# Reshaping a minibinder for a bacterial target

The starting design is a 75-residue minibinder with no reliably predicted position on its target, bacterial molybdopterin-guanine dinucleotide biosynthesis protein A.

Target sequence: MLQDITFVEPLNNYQLHLRFEDNLEGIIDLQKQIEFSGVFEPLKNPDYFAQVKVNPELGTIQWPNGADLDPDVLYAALEI

Starting binder: SLEEHLKNRAIRLYRAYTGSKEPDIYILSMEEDEIDGEKIMIITAEDEDGEEYKFIIYVNDIGPHVNPKDKIIKQ

Predicted starting complex, target first:
Amino acid sequence: MLQDITFVEPLNNYQLHLRFEDNLEGIIDLQKQIEFSGVFEPLKNPDYFAQVKVNPELGTIQWPNGADLDPDVLYAALEI
Amino acid sequence: SLEEHLKNRAIRLYRAYTGSKEPDIYILSMEEDEIDGEKIMIITAEDEDGEEYKFIIYVNDIGPHVNPKDKIIKQ
Repeated sequence: MLQDITFVEPLNNYQLHLRFEDNLEGIIDLQKQIEFSGVFEPLKNPDYFAQVKVNPELGTIQWPNGADLDPDVLYAALEI
Repeated sequence: SLEEHLKNRAIRLYRAYTGSKEPDIYILSMEEDEIDGEKIMIITAEDEDGEEYKFIIYVNDIGPHVNPKDKIIKQ
């Protein structure tokens, strides 16, 4: 079942505080989830990393250059 | 898998387009193509009402990503 991301907060050290529509909530260390290369290379700059926003139409998060992440992967990473 | 990622992306585009919360779509075909040097997947699918949709989804080299140019077209 697909779950939308409804909240994102950029934290220090390339961490993201995420909440999904079913209220699953937690902190993701993005350095452990993806390589900062290609479309994600700008994320190495903390000020750019901090510009992430929720796209409520798609239930994803994205950065200004359009880089985005599969919310299903992020959901699985928070499931314990 | 890439196929599972592409289907899930198509479902999210369909939900946004139709307003349906729990859509069910049936994949009819997936074909690789290219727009301006960028690799895409063209997906054709049918909803429960028999309406056909085409999805253009950009593919990334380093893993599944969503692209702001990804789109859905009602046939």

Every structure and binding outcome here is computed, and none comes from an assay. Each candidate makes a few swaps in the running best. Swapped residues always belong to the binder, and the partners they touch belong to the target.

## 1. Arg15→His, Lys21→Tyr, Glu22→Gln

Q: Arg15 sits in the binder's first helix, and Lys21 and Glu22 in a loop, all without dependable contacts. Do these swaps raise predicted affinity?

A: No, they lower it, and the starting design stays. The binder still has no clear placement, so contacts cannot explain the drop.

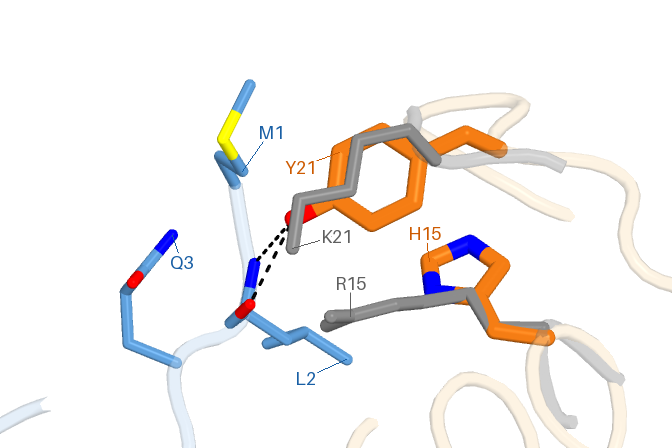
Lys21→Tyr and Arg15→His near target Met1, Leu2 and Gln3, with old side chains gray, new ones orange and target residues blue. Each close-up shows one of several predicted models, with close polar atoms joined by dashes; the text follows the consensus of the predictions, so the two can differ.

## 2. His5→Leu, Arg12→Tyr, Arg15→Lys

Q: These helix residues have no established partners. Is swapping them bad news for predicted binding?

A: Yes, this candidate fares worse and is dropped. Its position also remains too uncertain to suggest why.

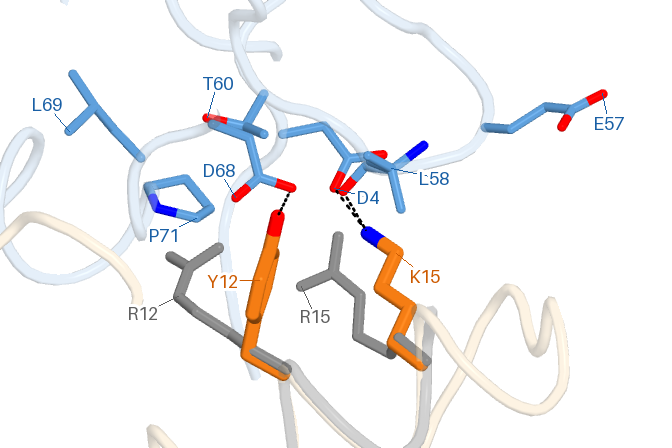
Arg12→Tyr and Arg15→Lys near target Asp4, Leu58 and Pro71.

## 3. His65→Glu, Val66→Gly, Asn67→His

Q: These loop neighbors also lack defined contacts. Which is predicted to bind more tightly, the candidate or the running best?

A: The candidate, which becomes the running best and has a well-defined position. Glu65 rests against target Ile34 and Phe40, His67 meets Val39, and Gly66 forms a backbone-to-backbone hydrogen bond with Asp68. Glycine's small size and flexibility may let the chains approach, though any of the swaps could contribute.

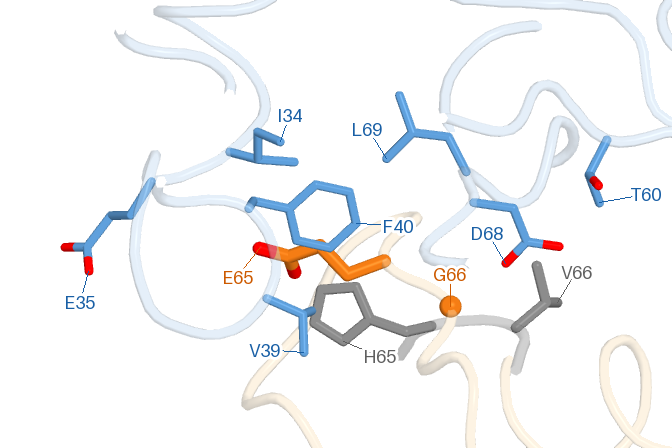
His65→Glu and Val66→Gly near target Ile34, Phe40 and Asp68.

## 4. Arg12→Phe, Glu65→Val, His67→Phe

Q: Arg12 forms salt bridges with target Asp4, Asp70 and Asp72, hydrogen-bonds to the backbone of Gln3 and Leu58, and touches Leu2 and Pro71. Glu65 and His67 cover target Ile34, Phe40 and Val39. Do hydrophobic replacements improve modelled affinity?

A: No, it falls sharply, and the binder loses its defined position. Phenylalanine cannot supply arginine's charge or side-chain hydrogen bonds, a likely cost, although the loop swaps may also hurt.

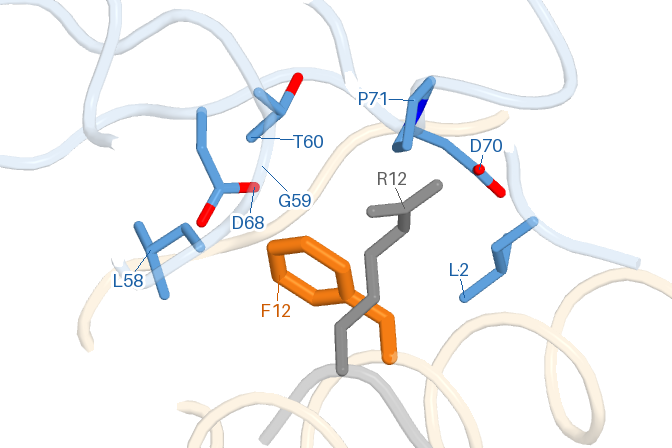
Arg12→Phe near target Leu2, Leu58, Asp70 and Pro71.

## 5. Arg9→Leu, Leu13→Ile

Q: On the helix, Arg9 forms a salt bridge with target Asp68, while Leu13 grazes Leu58. Are these swaps bad news for computed binding?

A: Yes, very bad, and no reliable placement survives. Losing the charge pair is a plausible cause, but isoleucine's branched side chain may also suit the helix less well.

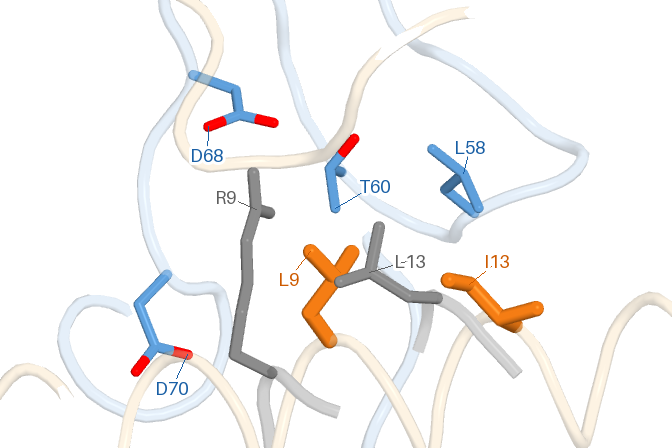
Arg9→Leu and Leu13→Ile near target Leu58 and Asp68.

## 6. Asn8→Asp, Arg12→Trp

Q: Helix residue Asn8 touches target Leu2 and hydrogen-bonds to Asp72, while Arg12 engages the aspartate cluster. Does the candidate or the running best have the tighter predicted binding?

A: The running best, by far. The candidate has no settled position, probably because it adds a negative charge and removes a positive one beside an acidic surface.

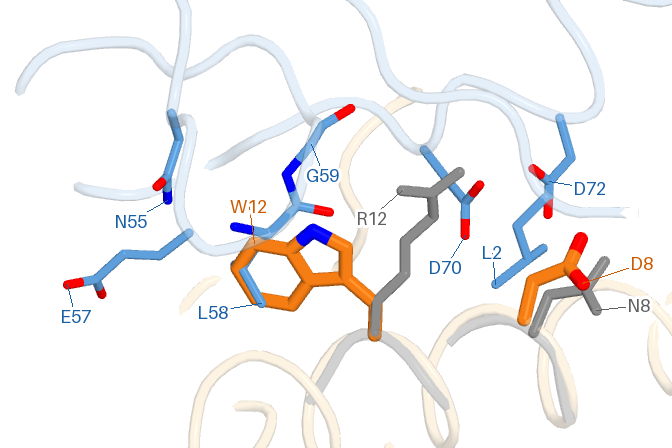
Arg12→Trp and Asn8→Asp near target Leu2, Asp70 and Asp72.

## 7. Ile11→Lys, Ile62→Pro

Q: Ile11 on the helix leans against target Leu2, and Ile62 in the loop has no lasting partner. Do these swaps increase predicted affinity?

A: Yes, and both carry forward. Lys11 only brushes Leu2, and Pro62 makes no steady contact. Elsewhere, binder Arg15 gains a hydrogen bond to the backbone of target Leu58, while binder Ala16 loses touch with that leucine. Lysine may complement the acidic target, or proline may stiffen the loop.

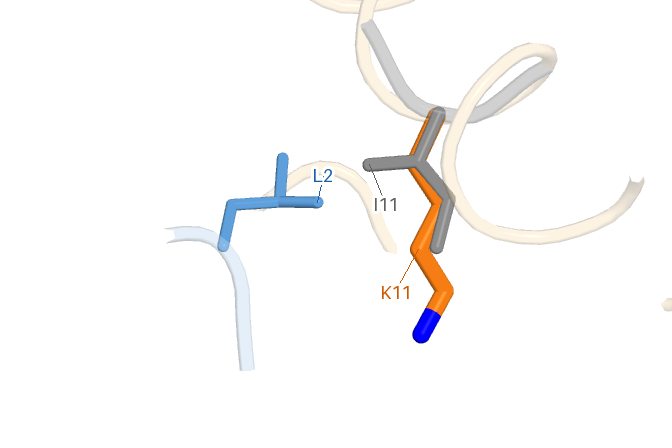
Ile11→Lys beside target Leu2.

## 8. Arg9→Asn, Arg15→His

Q: Arg9 pairs with target Asp68, and Arg15 with Asp4 and the Leu58 backbone. Is replacing them bad news for modelled binding?

A: Yes, the loss is large and the placement becomes uncertain. Both replacements are shorter and largely uncharged, so they probably cannot sustain the salt bridges.

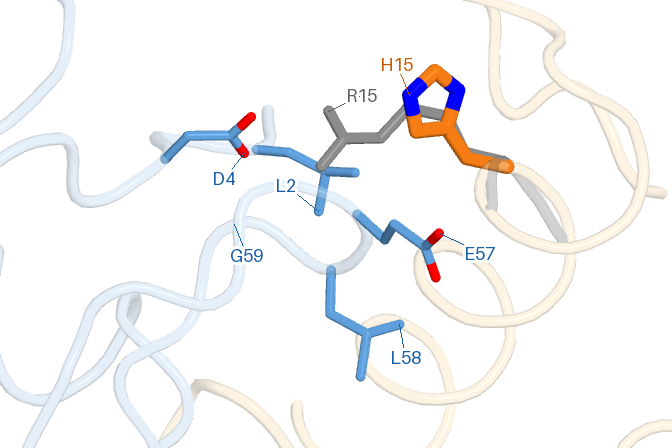
Arg15→His near target Asp4, Glu57 and Leu58.

## 9. His5→Leu, Gly63→Phe

Q: His5 on the helix touches and hydrogen-bonds to target Asp70, while Gly63 in the loop skims Val73. Which should bind more tightly in the predictions, candidate or running best?

A: The candidate, which takes over. Leu5 lies against target Asp72 and Phe63 against Val73. Binder Arg9 gains a salt bridge to Asp70 and binder Glu65 meets Val39, though binder Pro64 loses its contacts with Ile34, Val73 and the Asp70 backbone. Added nonpolar packing and charge pairing may outweigh those losses.

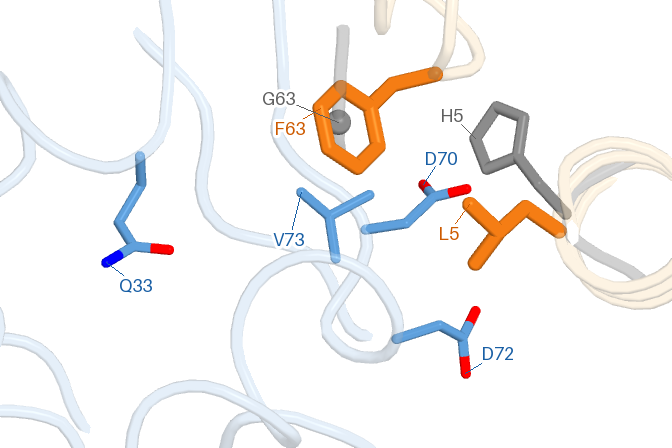
His5→Leu and Gly63→Phe near target Asp70, Asp72 and Val73.

## 10. Arg9→Tyr, Glu51→Asn, Gly66→Ser

Q: Arg9 bridges target Asp68 and Asp70, Gly66 bonds to the Asp68 backbone, and Glu51 in the third strand has no regular partner. Is there a predicted gain in affinity?

A: No, there is a steep drop. Ser66 still hydrogen-bonds to Asp68, but neither Tyr9 nor Asn51 holds a contact. Binder Leu5 leaves target Asp72, and binder His67 and Pro68 leave Val39. The missing salt bridges are a likely contributor.

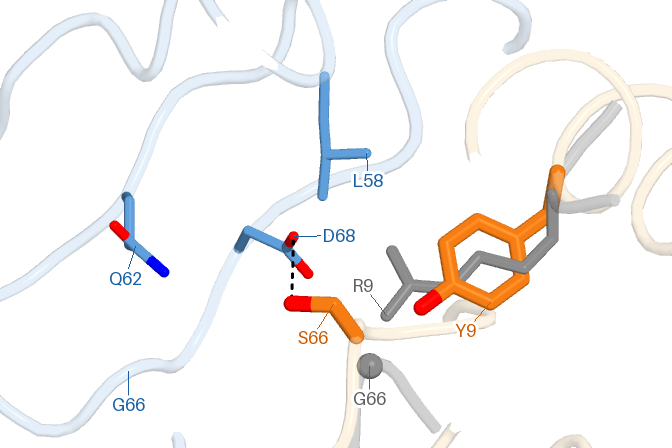
Gly66→Ser and Arg9→Tyr near target Leu58 and Asp68.

## 11. Asn8→Lys, Arg9→Asn, Gly66→His

Q: Asn8 touches target Leu2 and Asp72, Arg9 pairs with Asp68 and Asp70, and Gly66 meets the Asp68 backbone. Do these swaps spell trouble for predicted binding?

A: Yes, serious trouble, with no dependable placement. A positive charge at position 8 may not substitute for one at 9, and histidine may crowd the loop.

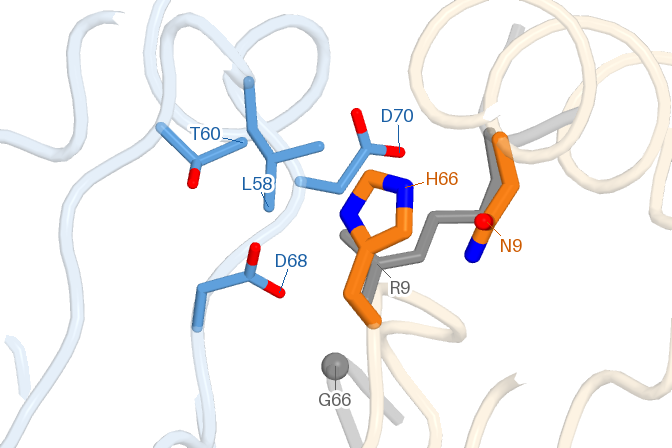
Gly66→His and Arg9→Asn near target Asp68 and Asp70.

## 12. Arg9→Asn, Arg15→Leu, Gly66→Val

Q: These arginines engage target Asp68, Asp70, Asp4 and Leu58, while Gly66 bonds to Asp68. Which has the stronger computed binding, candidate or running best?

A: The running best, by a wide margin. The candidate cannot be placed reliably, plausibly because it gives up salt bridges and restores bulk at a close backbone contact.

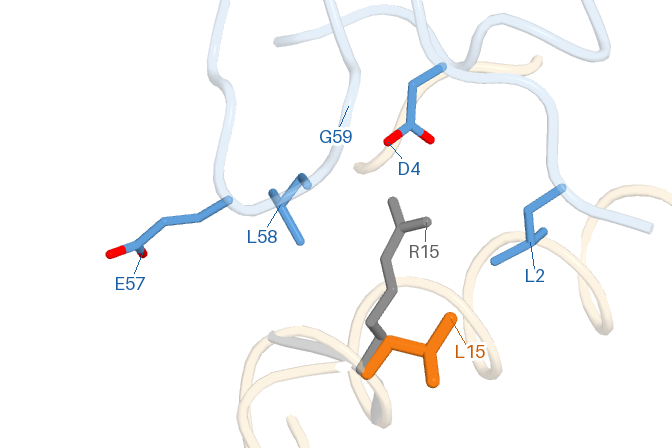
Arg15→Leu near target Asp4 and Leu58.

## 13. Lys11→Ile, Glu65→His

Q: Lys11 now rests on target Leu2, and Glu65 on Val39. Does restoring the starting residues raise predicted affinity?

A: No, it falls a long way. Ile11 still touches Leu2, His65 meets Phe40, and binder Phe63 loses target Val73. These modest changes do not explain so large a drop.

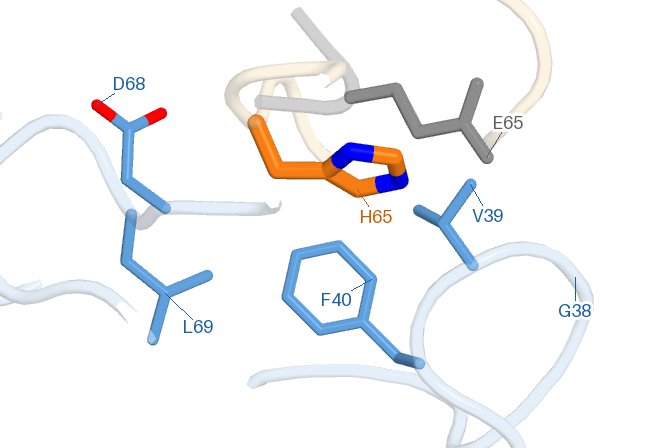
Glu65→His near target Val39 and Phe40.

## 14. Arg12→Glu, Pro68→Met

Q: Arg12 bridges target Asp4 and Asp72 and contacts Leu2, Gln3, Leu58 and Pro71. Loop residue Pro68 nestles against target Val39, Gly66 and Ala67. Are these swaps bad news for expected binding?

A: Yes, the candidate is far worse and has no clear position. Glutamate probably repels the aspartates, and losing proline may loosen the loop.

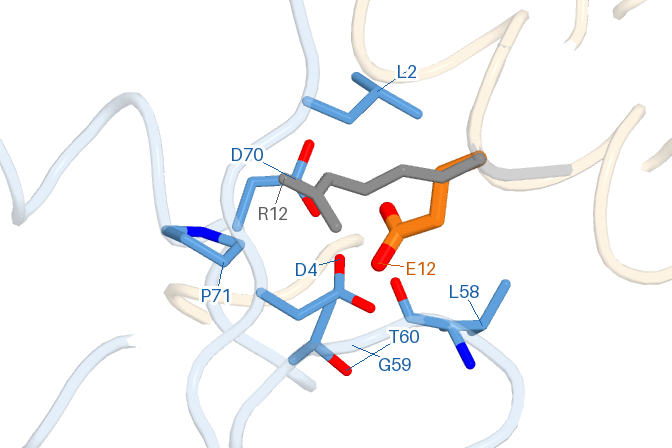
Arg12→Glu near target Asp4, Leu58 and Asp70.

## 15. Arg15→Asn, Pro23→Lys, Pro68→Tyr

Q: Arg15 holds target Asp4 and Leu58, loop residue Pro23 grazes Leu2, and Pro68 covers target Val39, Gly66 and Ala67. Which is predicted to bind more tightly, candidate or running best?

A: The running best, by a large gap. The binder shifts: Asn15 only brushes Leu2, Lys23 has no steady partner, and Tyr68 touches Val39 and Ala67 while its backbone bonds to Asp68.

Binder Lys21 gains salt bridges to target Asp4 and Glu21, and binder Pro64 regains Ile34. However, binder Leu5, Arg9 and Glu65 lose target Asp72, Asp68 and Val39, respectively. The new contacts apparently fail to compensate.

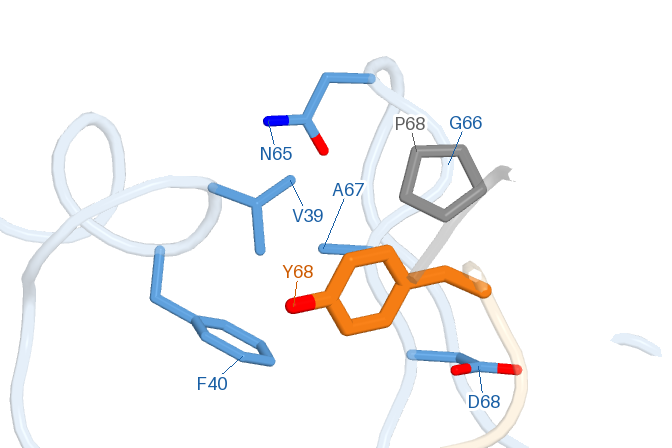
Pro68→Tyr near target Val39, Ala67 and Asp68.

## 16. Thr44→Glu, Lys54→Arg, Asp61→Pro

Q: Thr44 and Lys54 lie in strands and Asp61 in a loop, none in steady contact with the target. Do these swaps improve computed affinity?

A: Yes, and they are kept, although the new residues make no lasting contacts either. Binder Pro64 regains target Ile34 and its backbone bond to Asp70, binder Phe63 moves from Val73 to Asp70, and binder Glu65 leaves Val39. Pro61 may help shape the binding loop, but its effect is not isolated.

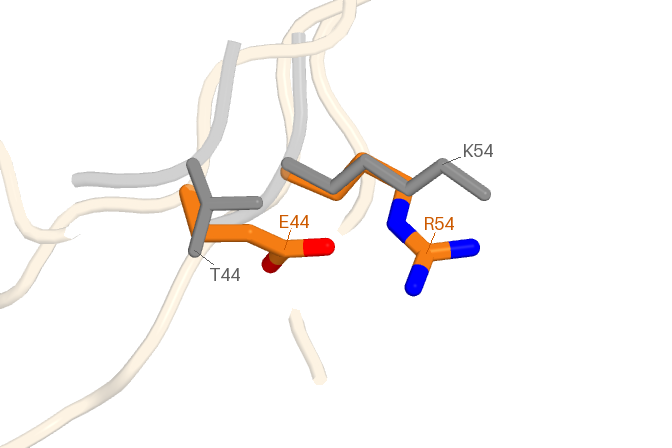
Thr44→Glu and Lys54→Arg, with no target residue close enough to draw.

## What this target wants

The best design overall combines candidates 3, 7, 9 and 16. It is predicted to bind far better than the start, through a confidently modelled interface.

Final binder: SLEELLKNRAKRLYRAYTGSKEPDIYILSMEEDEIDGEKIMIIEAEDEDGEEYRFIIYVNPPFPEGHPKDKIIKQ

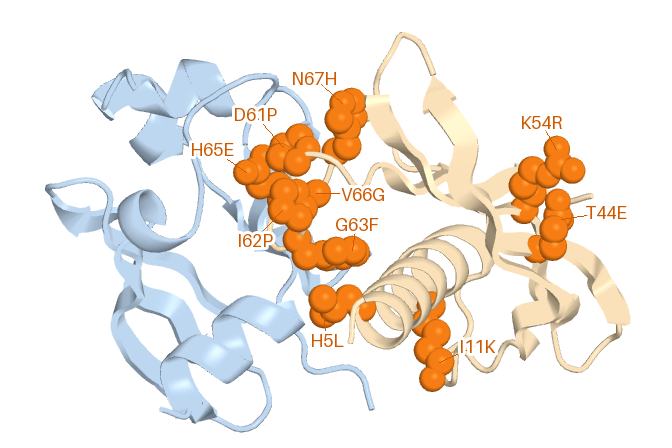
The final complex, with the target pale blue, the binder pale orange and side chains that differ from the start as orange spheres.

On the binder's helix, the predictions favor long, positively charged side chains facing the target's aspartates. Arg9 pairs with Asp68, Arg12 with Asp4 and Asp72, and Arg15 with Asp4, and the latter two arginines also hydrogen-bond to the target's backbone. Around them, neutral Asn8 bonds to target Asp72, Leu5 covers Val73, Lys11 lies on Leu2, and small Ala16 fits against Glu57 and Leu58.

In the binder's loop, they favor a close backbone fit, with Pro64 and Gly66 bonding to the backbone of target Asp70 and Asp68. Side chains supply the packing: Phe63 on target Asp70, Pro64 on Ile34, Val73 and Leu74, Glu65 on Ile34 and Phe40, and His67 and Pro68 on Val39. Prolines at binder positions 61 and 62 may support this shape.

Because swaps always come in groups, these preferences are inferences. Still, the predictions argue against replacing the three interface arginines, placing acidic residues at binder positions 8 or 12, enlarging binder Gly66, or exchanging Glu65 or Pro68.